Engineer: A phenylalanine, paired with a second one on a helix and flanked by basic residues, marks this site on a COX assembly mitochondrial protein from Stramenopiles.

The target sequence is: MHAPLDRPHPDCQEVIMALNLCHEENPRMKFFGACNEAKVALDKCFKKEKERKRDENLRRARASDAYVRQKMKERREREAQAAQDAK

The starting design, a 90-residue minibinder, is: PKALAALLKKLKKLFKKDDDDDDDDDDEIYIAMLQIIEQAFNAAVNRILYLLKNGGGSSPAKEAIEELFPILDFLEEQELYTLQLLYLNQ

Here is the predicted structure of the unmutated complex.
Amino acid sequence: MHAPLDRPHPDCQEVIMALNLCHEENPRMKFFGACNEAKVALDKCFKKEKERKRDENLRRARASDAYVRQKMKERREREAQAAQDAK
Amino acid sequence: PKALAALLKKLKKLFKKDDDDDDDDDDEIYIAMLQIIEQAFNAAVNRILYLLKNGGGSSPAKEAIEELFPILDFLEEQELYTLQLLYLNQ
Repeated sequence: MHAPLDRPHPDCQEVIMALNLCHEENPRMKFFGACNEAKVALDKCFKKEKERKRDENLRRARASDAYVRQKMKERREREAQAAQDAK
Repeated sequence: PKALAALLKKLKKLFKKDDDDDDDDDDEIYIAMLQIIEQAFNAAVNRILYLLKNGGGSSPAKEAIEELFPILDFLEEQELYTLQLLYLNQ
């Protein structure tokens, strides 16, 4: 069994607090729709965080790809220079 | 009741699978967990509604209903945990 919301969500803390308050105020009716607005807000906030992380991961992947291509270019230049020096 | 127990058993199996296989495609496991959680949640809610409709306020029906609320709390906690992993944690 895993604890709920065990990661920090600094962008979503207000929504998490609102959901928790609604659950405290409606301990049983939450299962019958009482806190649906708070749940929708949380889902939207989590989707926004995922989109930010996906965009960051894409930027990192592009940077890593560019890094690898630069290292391959540098390798080719070293090999070309070594061949030239051997003349 | 029998359906709910089967769904909880499937959910526990998926929790074990996630723990045992660290380099898997985690999104597929989390999506499967959310589907089973939804089915179990609906089964528990439907059981509560059935007992309210057909139990006539009897003591055994009230006791059965009280036992279902902790299961609903557990399912909601696991839904939030799994949802955060699906959207935020890779």

Analyst: That residue is the target's Phe31, next to Phe32. The binder meets the target mostly through its third helix, with help from the second. All the structures and binding outcomes we discuss are computed, and none is measured.

Engineer: How would you characterise the impact of the binder mutation F69D on the bound state?

Analyst: The bound state is predicted to be destabilised. Phe69, on the third helix, rests against the target's Arg28, Phe31 and Phe32. With aspartate, the binder has no reliable placement. A short, charged side chain probably covers those rings poorly, even with an arginine nearby.

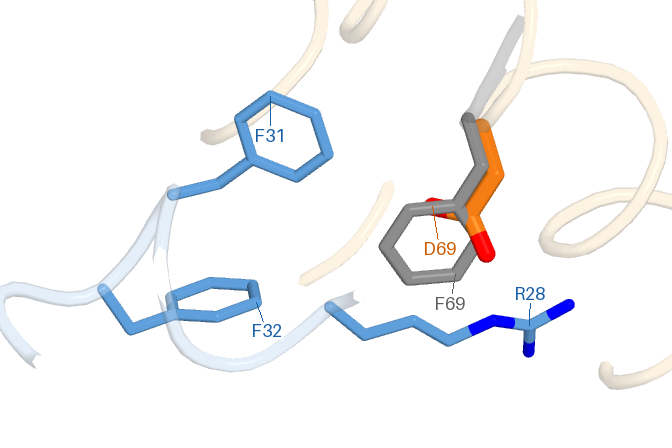
F69D is overlaid on the earlier pose near target Arg28, Phe31 and Phe32, with the old side chain gray, the new one orange and target residues blue. Only one of the repeated predictions is pictured each time, with dashes for its possible hydrogen bonds; some don't hold up in repeat predictions, and the text doesn't count them.

Engineer: Would ordering L72F give me a better binder than I have now?

Analyst: No, a worse one is predicted. Leu72, a turn further along, lies against target Phe31, and the phenylalanine design has no dependable pose. Both side chains are hydrophobic, so the larger, flatter shape may be the difficulty.

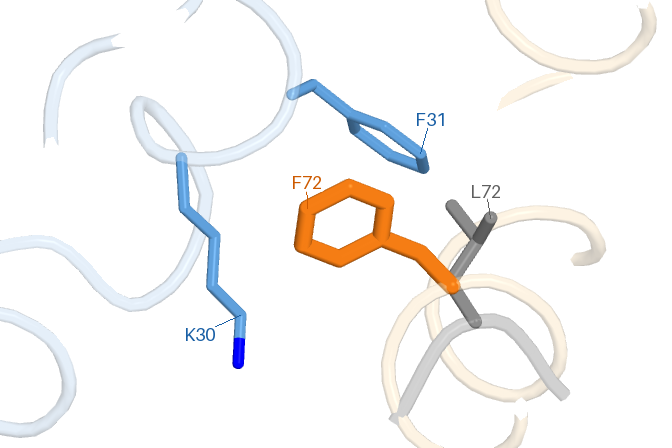
L72F is shown with target Lys30 and Phe31.

Engineer: Tell me plainly whether Q84D helps or harms binding.

Analyst: It harms predicted binding. Gln84, late in the third helix, hydrogen-bonds to the side chain and backbone of target Asp6 and touches Leu5, Arg7 and Phe46. The aspartate design cannot be placed with confidence. It plausibly lacks the amide's reach and hydrogen-bond donor, while bringing negative charge near Asp6.

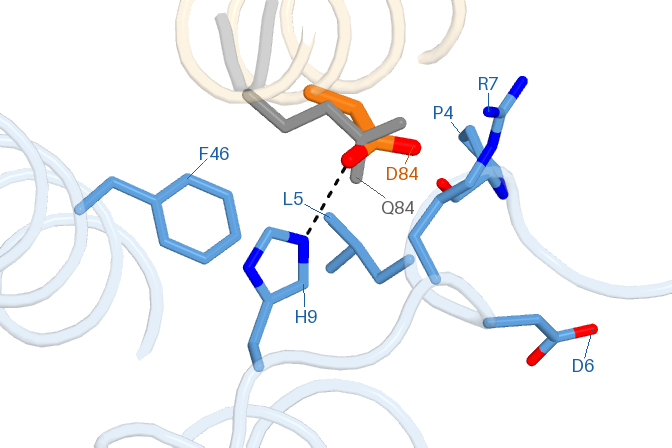
Q84D is shown with target Pro4, Leu5, Asp6, Arg7, His9 and Phe46.

Engineer: Does F69V together with Y81F leave binding unchanged?

Analyst: No, predicted binding goes down. Valine offers less surface than Phe69 to the target's aromatic pair, and Phe81 lacks the hydroxyl of Tyr81, which hydrogen-bonds to target His2. The resulting pose is uncertain, and I cannot divide the blame.

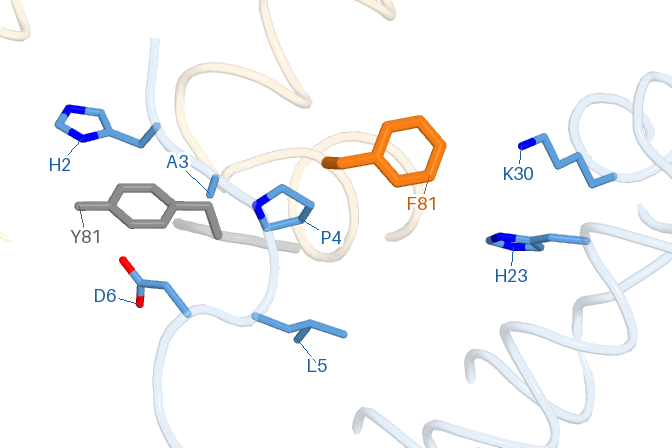
Y81F is overlaid on the earlier pose, with target residues including His2, Pro4 and Leu5.

Engineer: What does L88H do to the bound state?

Analyst: It destabilises the modelled complex. Leu88, at the end of the third helix, nestles against target His9, Phe46 and Glu49. Histidine leaves no trustworthy pose, perhaps because a polar ring fills that space less well. The starting sequence is still the working design.

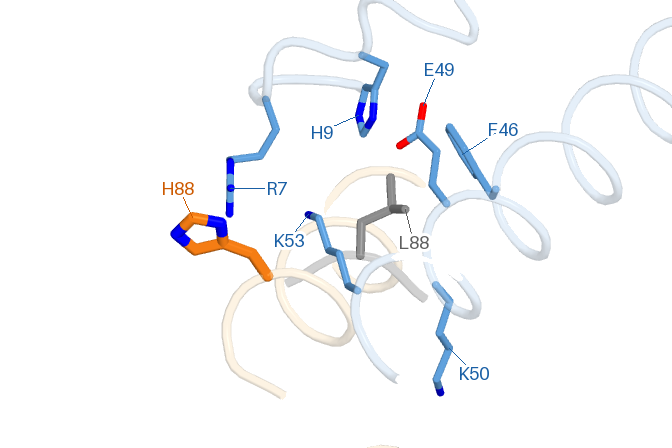
L88H is overlaid on the earlier pose, with target residues including His9, Phe46 and Glu49.

Engineer: Would ordering E76Y get me a better binder?

Analyst: Yes, a far better one by prediction. Glu76, midway along the third helix, hydrogen-bonds to target His23 and forms a salt bridge with Lys39. Tyrosine gives up the bridge but keeps a hydrogen bond to His23, and lies against His23, Lys30, Phe31 and Lys39. Its broad ring probably adds buried surface while its hydroxyl serves the polar role.

Further along, binder Gln84 gains contact with target His9 and the Pro4 backbone, Tyr81 trades its packing on His2 for Pro4, and Leu80 leaves Leu5. E76Y enters the working design.

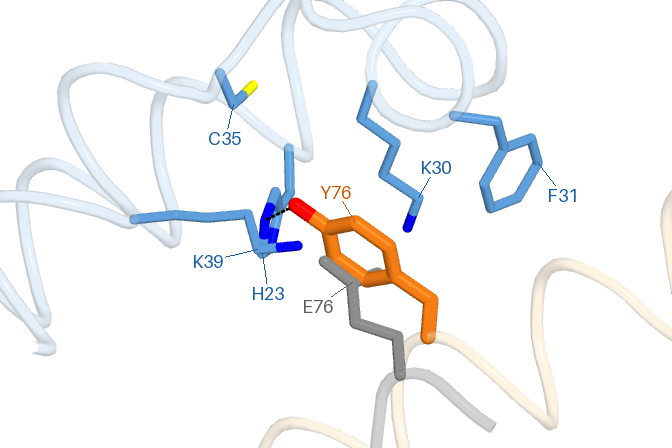
E76Y is shown with target His23, Lys30, Phe31, Cys35 and Lys39.

Engineer: Plainly, does D73E help or harm?

Analyst: It helps, the prediction says. At this third-helix position, either acid forms a salt bridge with target Lys30 and touches Phe31, so the contacts don't explain the gain. Glutamate may reach more comfortably, and it generally favors helices more than aspartate. D73E carries forward.

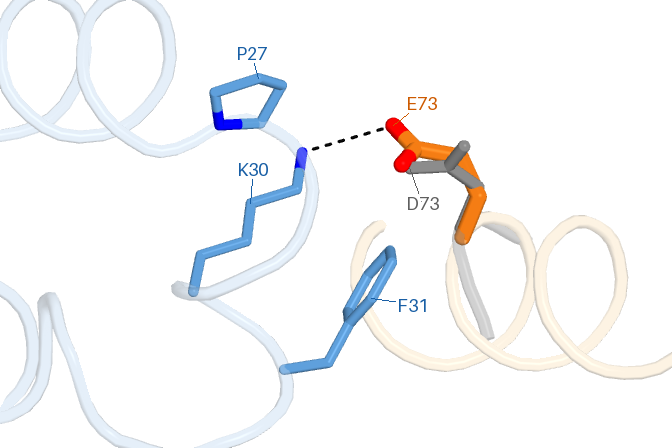
D73E is shown with target Pro27, Lys30 and Phe31.

Engineer: Is binding unchanged by F41V with E66Q?

Analyst: No, expected binding falls sharply. Phe41, on the second helix, touches target Phe31, while Glu66, on the third, forms a salt bridge with Arg28. The mutations remove a ring and a charge, and no convincing pose remains. Either loss could be responsible.

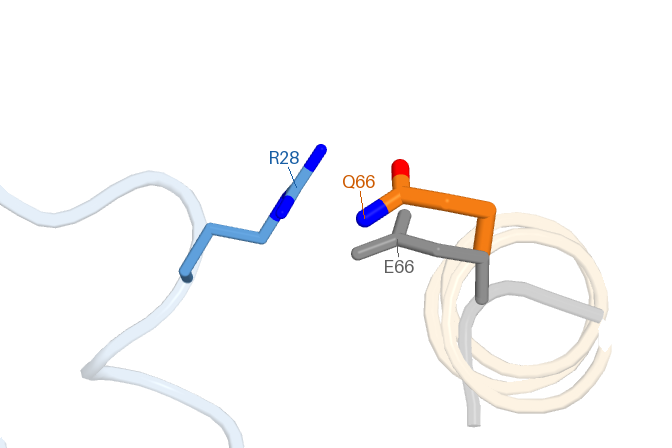
E66Q is shown with target Arg28.

Engineer: How would you characterise the bound state with D27A and L72A?

Analyst: It is strongly destabilised in the prediction, with no settled placement. Asp27, on the second helix, only grazes target Lys50, whereas Leu72 sits against Phe31. I suspect alanine leaves a gap beside that ring, but this design doesn't separate the mutations.

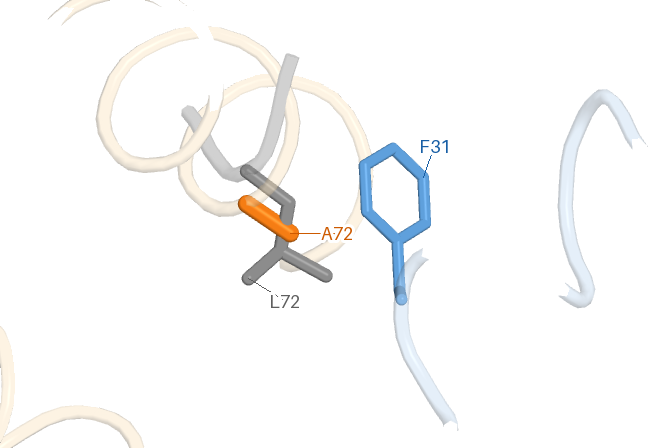
L72A is shown with target Phe31.

Engineer: Would L83K with Y87S be a better binder to order?

Analyst: Yes, it is predicted to be better. Both sit late in the third helix. Leu83 touches target Phe46, and lysine keeps that contact while adding a salt bridge to Asp43. Tyr87 hydrogen-bonds to Asp43 and lies against Phe46, Lys47 and Lys50. The smaller serine still touches Phe46, and hydrogen-bonds to its backbone and to Glu49.

The backbones of binder Leu86 and Asn89 also pick up hydrogen bonds to target Lys50, which suggests this end settles closer. The credit belongs to the pair, and both join the working design.

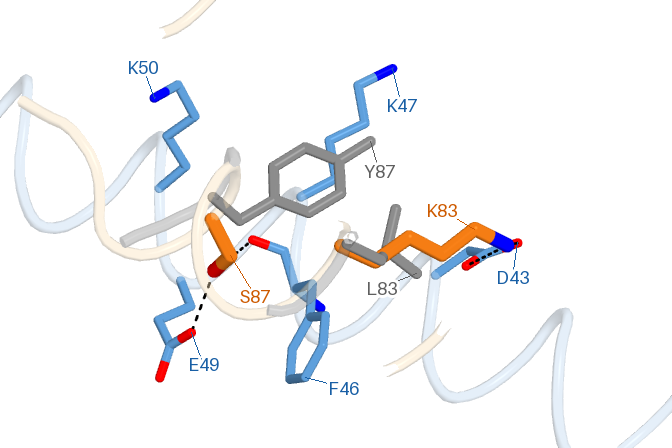
L83K and Y87S are shown with target Asp43, Phe46, Lys47, Glu49 and Lys50.

Engineer: Tell me plainly, does E77A help or harm?

Analyst: It harms predicted binding badly. Glu77, in the middle of the third helix, leans on target Pro4, while alanine makes no lasting contact. Binder Tyr81 also loses Pro4, Lys83 no longer lies against Asp43, and Gln84 loses its hydrogen bond to His9. The long side chain may help steady the target's N-terminal loop.

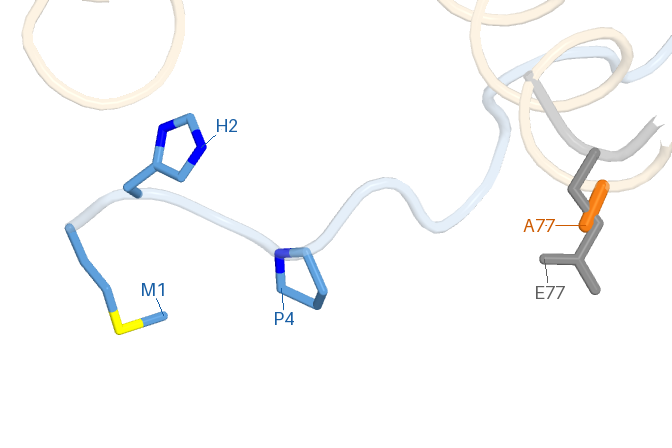
E77A is shown with target Met1, His2 and Pro4.

Engineer: Does I48T plus Q84R leave binding where it is?

Analyst: No, computed binding drops steeply. On the second helix, threonine keeps Ile48's contact with target Phe32, which binder Leu49 now touches too. Gln84 hydrogen-bonds to target Asp6, His9 and the backbone of Pro4, Asp6 and Arg7. Of those bonds, arginine keeps only the one to Pro4, and it puts positive charge beside Arg7. Binder Ser87 loses its hydrogen bonds as well. Q84R looks the likelier cause, though I48T may contribute.

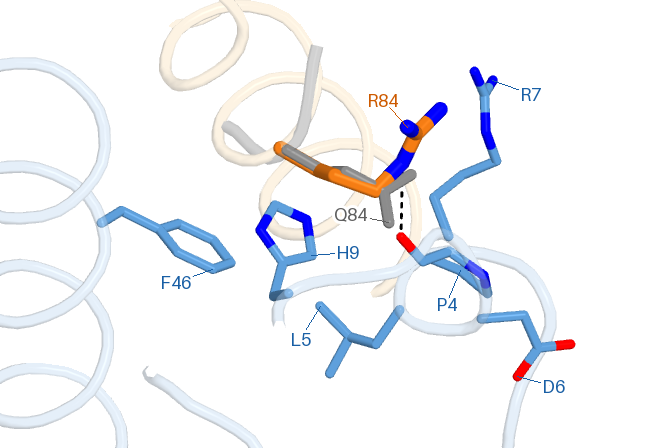
Q84R is shown with target Pro4, Leu5, Asp6, Arg7, His9 and Phe46.

Engineer: What is the impact of E77N on the bound state?

Analyst: The model has it destabilised, though less than with alanine. Asparagine still touches target Pro4, but binder Tyr81 shifts from Pro4 to His2, and Gln84 and Ser87 lose their hydrogen bonds to the backbones of Pro4 and Phe46, respectively. Touching the proline seems insufficient without glutamate's length or charge.

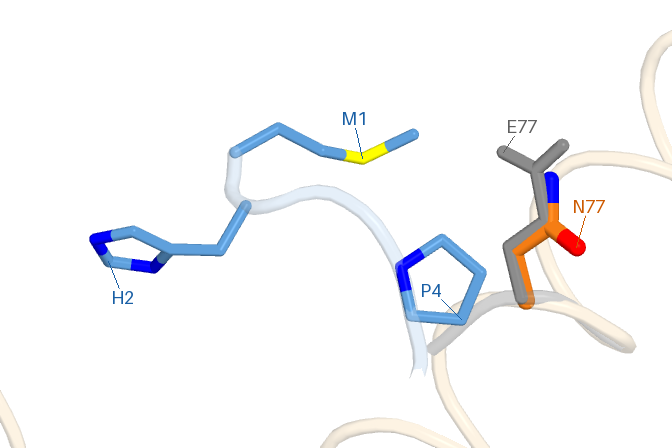
E77N is shown with target Met1, His2 and Pro4.

Engineer: If I order L72K, do I get a better binder?

Analyst: No, you can expect a far worse one. Lysine puts a flexible, charged chain where leucine meets target Phe31, and the pose becomes unreliable. Taken with the phenylalanine and alanine designs, this suggests the spot needs a nonpolar side chain of leucine's size and shape.

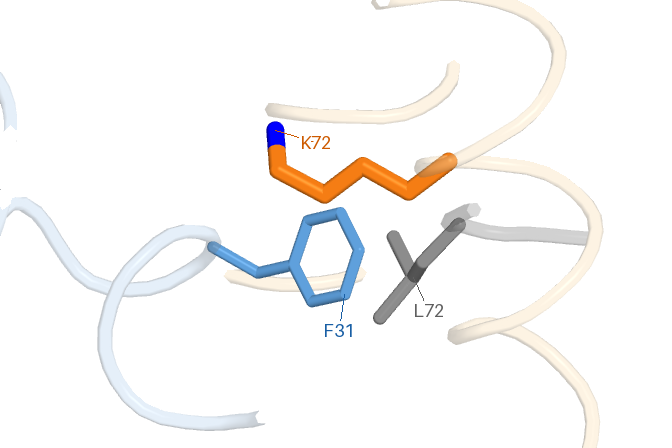
L72K is shown with target Phe31.

Engineer: In plain terms, do Y76T and Q84E together help or harm?

Analyst: They do great harm to predicted binding. Threonine merely brushes target His23 and Phe31, losing tyrosine's hydrogen bond and broad coverage. Glu84 still touches His9 and Phe46 but makes none of glutamine's hydrogen bonds, plausibly because its side chain cannot donate any. Both regions suffer, so neither mutation takes sole blame.

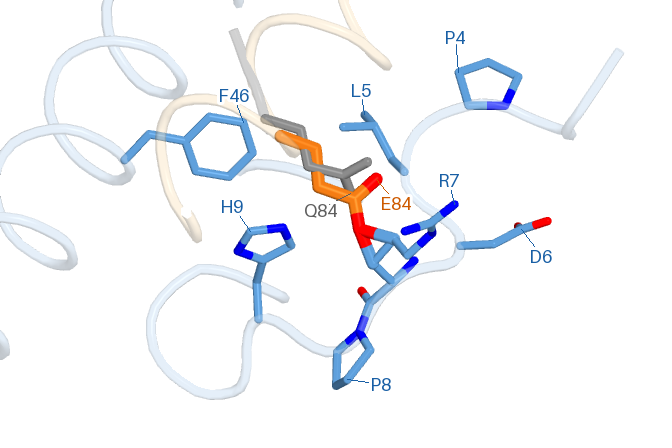
Q84E is shown with target Pro4 through His9, and Phe46.

Engineer: Does F69R leave binding unchanged?

Analyst: No, modelled binding goes down a long way, and no firm pose emerges. Arginine would bring positive charge beside target Arg28 and remove the ring that meets Phe31 and Phe32. Since aspartate also does worse, losing that hydrophobic ring is the likely common cause.

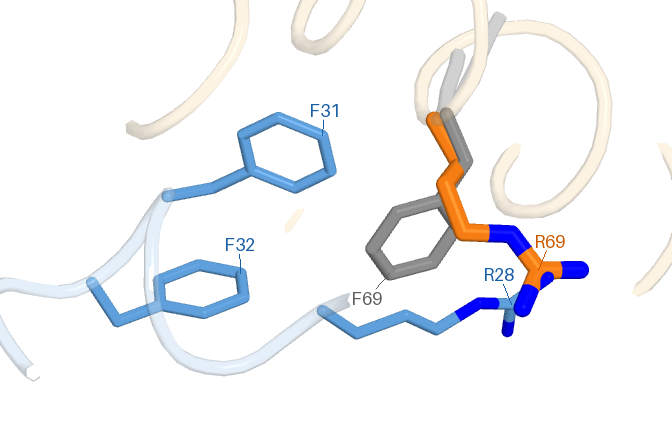
F69R is overlaid on the earlier pose near target Arg28, Phe31 and Phe32.

Engineer: How does the bound state fare with Q84W?

Analyst: It is predicted to be greatly destabilised. Tryptophan touches target His9 and Phe46 but forms none of glutamine's hydrogen bonds. Binder Ser87 gains a bond to His9, yet Glu77 and Leu80 lose Pro4, and Lys83 loses Phe46. Bulk apparently cannot replace a well-placed amide.

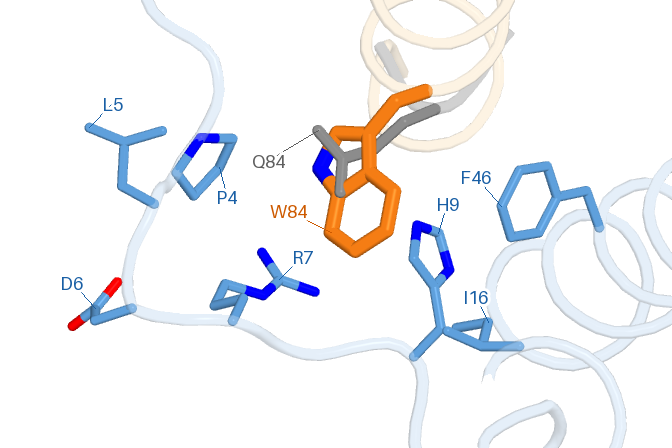
Q84W is shown with target residues including Pro4, Asp6, Arg7, His9 and Phe46.

Engineer: Would ordering K83E improve on what I have?

Analyst: No, the predicted binder is far worse. Lys83's salt bridge with target Asp43 gives way to neighboring negative charges, and its contact with Phe46 disappears. Binder Ser87 also loses its hydrogen bonds to Glu49 and the Phe46 backbone. Repulsion probably loosens this end of the helix.

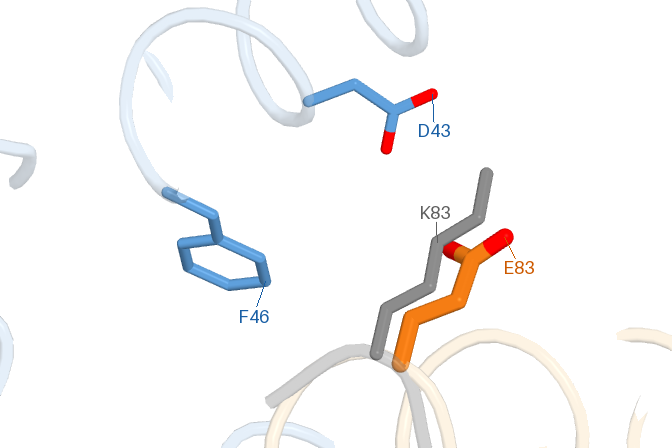
K83E is shown with target Asp43 and Phe46.

Engineer: Tell me plainly whether Q90T helps or harms.

Analyst: Neither, really, as predicted binding is about the same. Gln90, the binder's terminal loop residue, only skims target Asn57. Threonine hydrogen-bonds to it and touches Lys53, while binder Asp27 gains a salt bridge with Arg54. Such peripheral contacts may be too exposed or mobile to matter. The working design keeps Gln90.

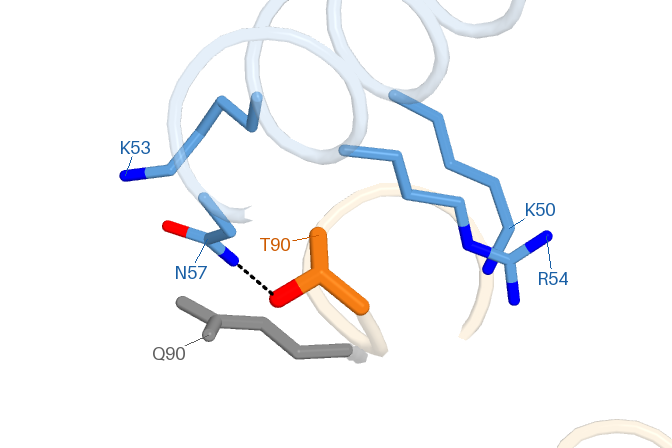
Q90T is shown with target Lys50, Lys53, Arg54 and Asn57.

Engineer: Which design is best overall?

Analyst: The one carrying E76Y, D73E, L83K and Y87S. It is predicted to bind far better than the start, with a confidently modelled interface.

Its sequence is: PKALAALLKKLKKLFKKDDDDDDDDDDEIYIAMLQIIEQAFNAAVNRILYLLKNGGGSSPAKEAIEELFPILEFLYEQELYTKQLLSLNQ

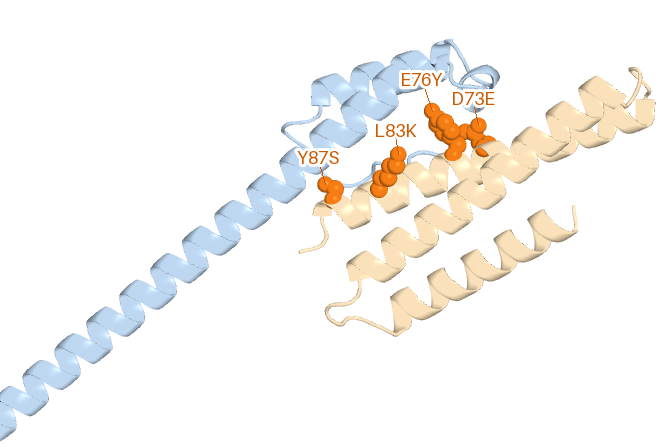
The whole final complex is shown with the target pale blue, the binder pale orange and the side chains that differ from the start as orange spheres.

Engineer: So what does this target want from a binder?

Analyst: The predictions favor hydrophobic cover for the target's Phe31 and Phe32, with phenylalanine at binder position 69 and leucine at 72, supported by Phe41, Val45 and Ile48. They favor tyrosine at 76, bonding to target His23 while reaching Phe31. Around that patch, binder Glu66, Glu73 and Glu79 pair with target Arg28, Lys30 and Lys39, though only at 73 is the acid varied on its own.

Along the target's N-terminal loop, they favor glutamate at 77 against Pro4, and glutamine at 84, whose amide both donates and accepts hydrogen bonds. Near target Asp43, Phe46 and Glu49, they favor lysine at 83 together with serine at 87, and leucine over histidine at 88.

They argue against charge at 69 or 72, a bulkier ring at 72, shorter side chains at 77, an acid at 83, and charged or bulky replacements for Gln84.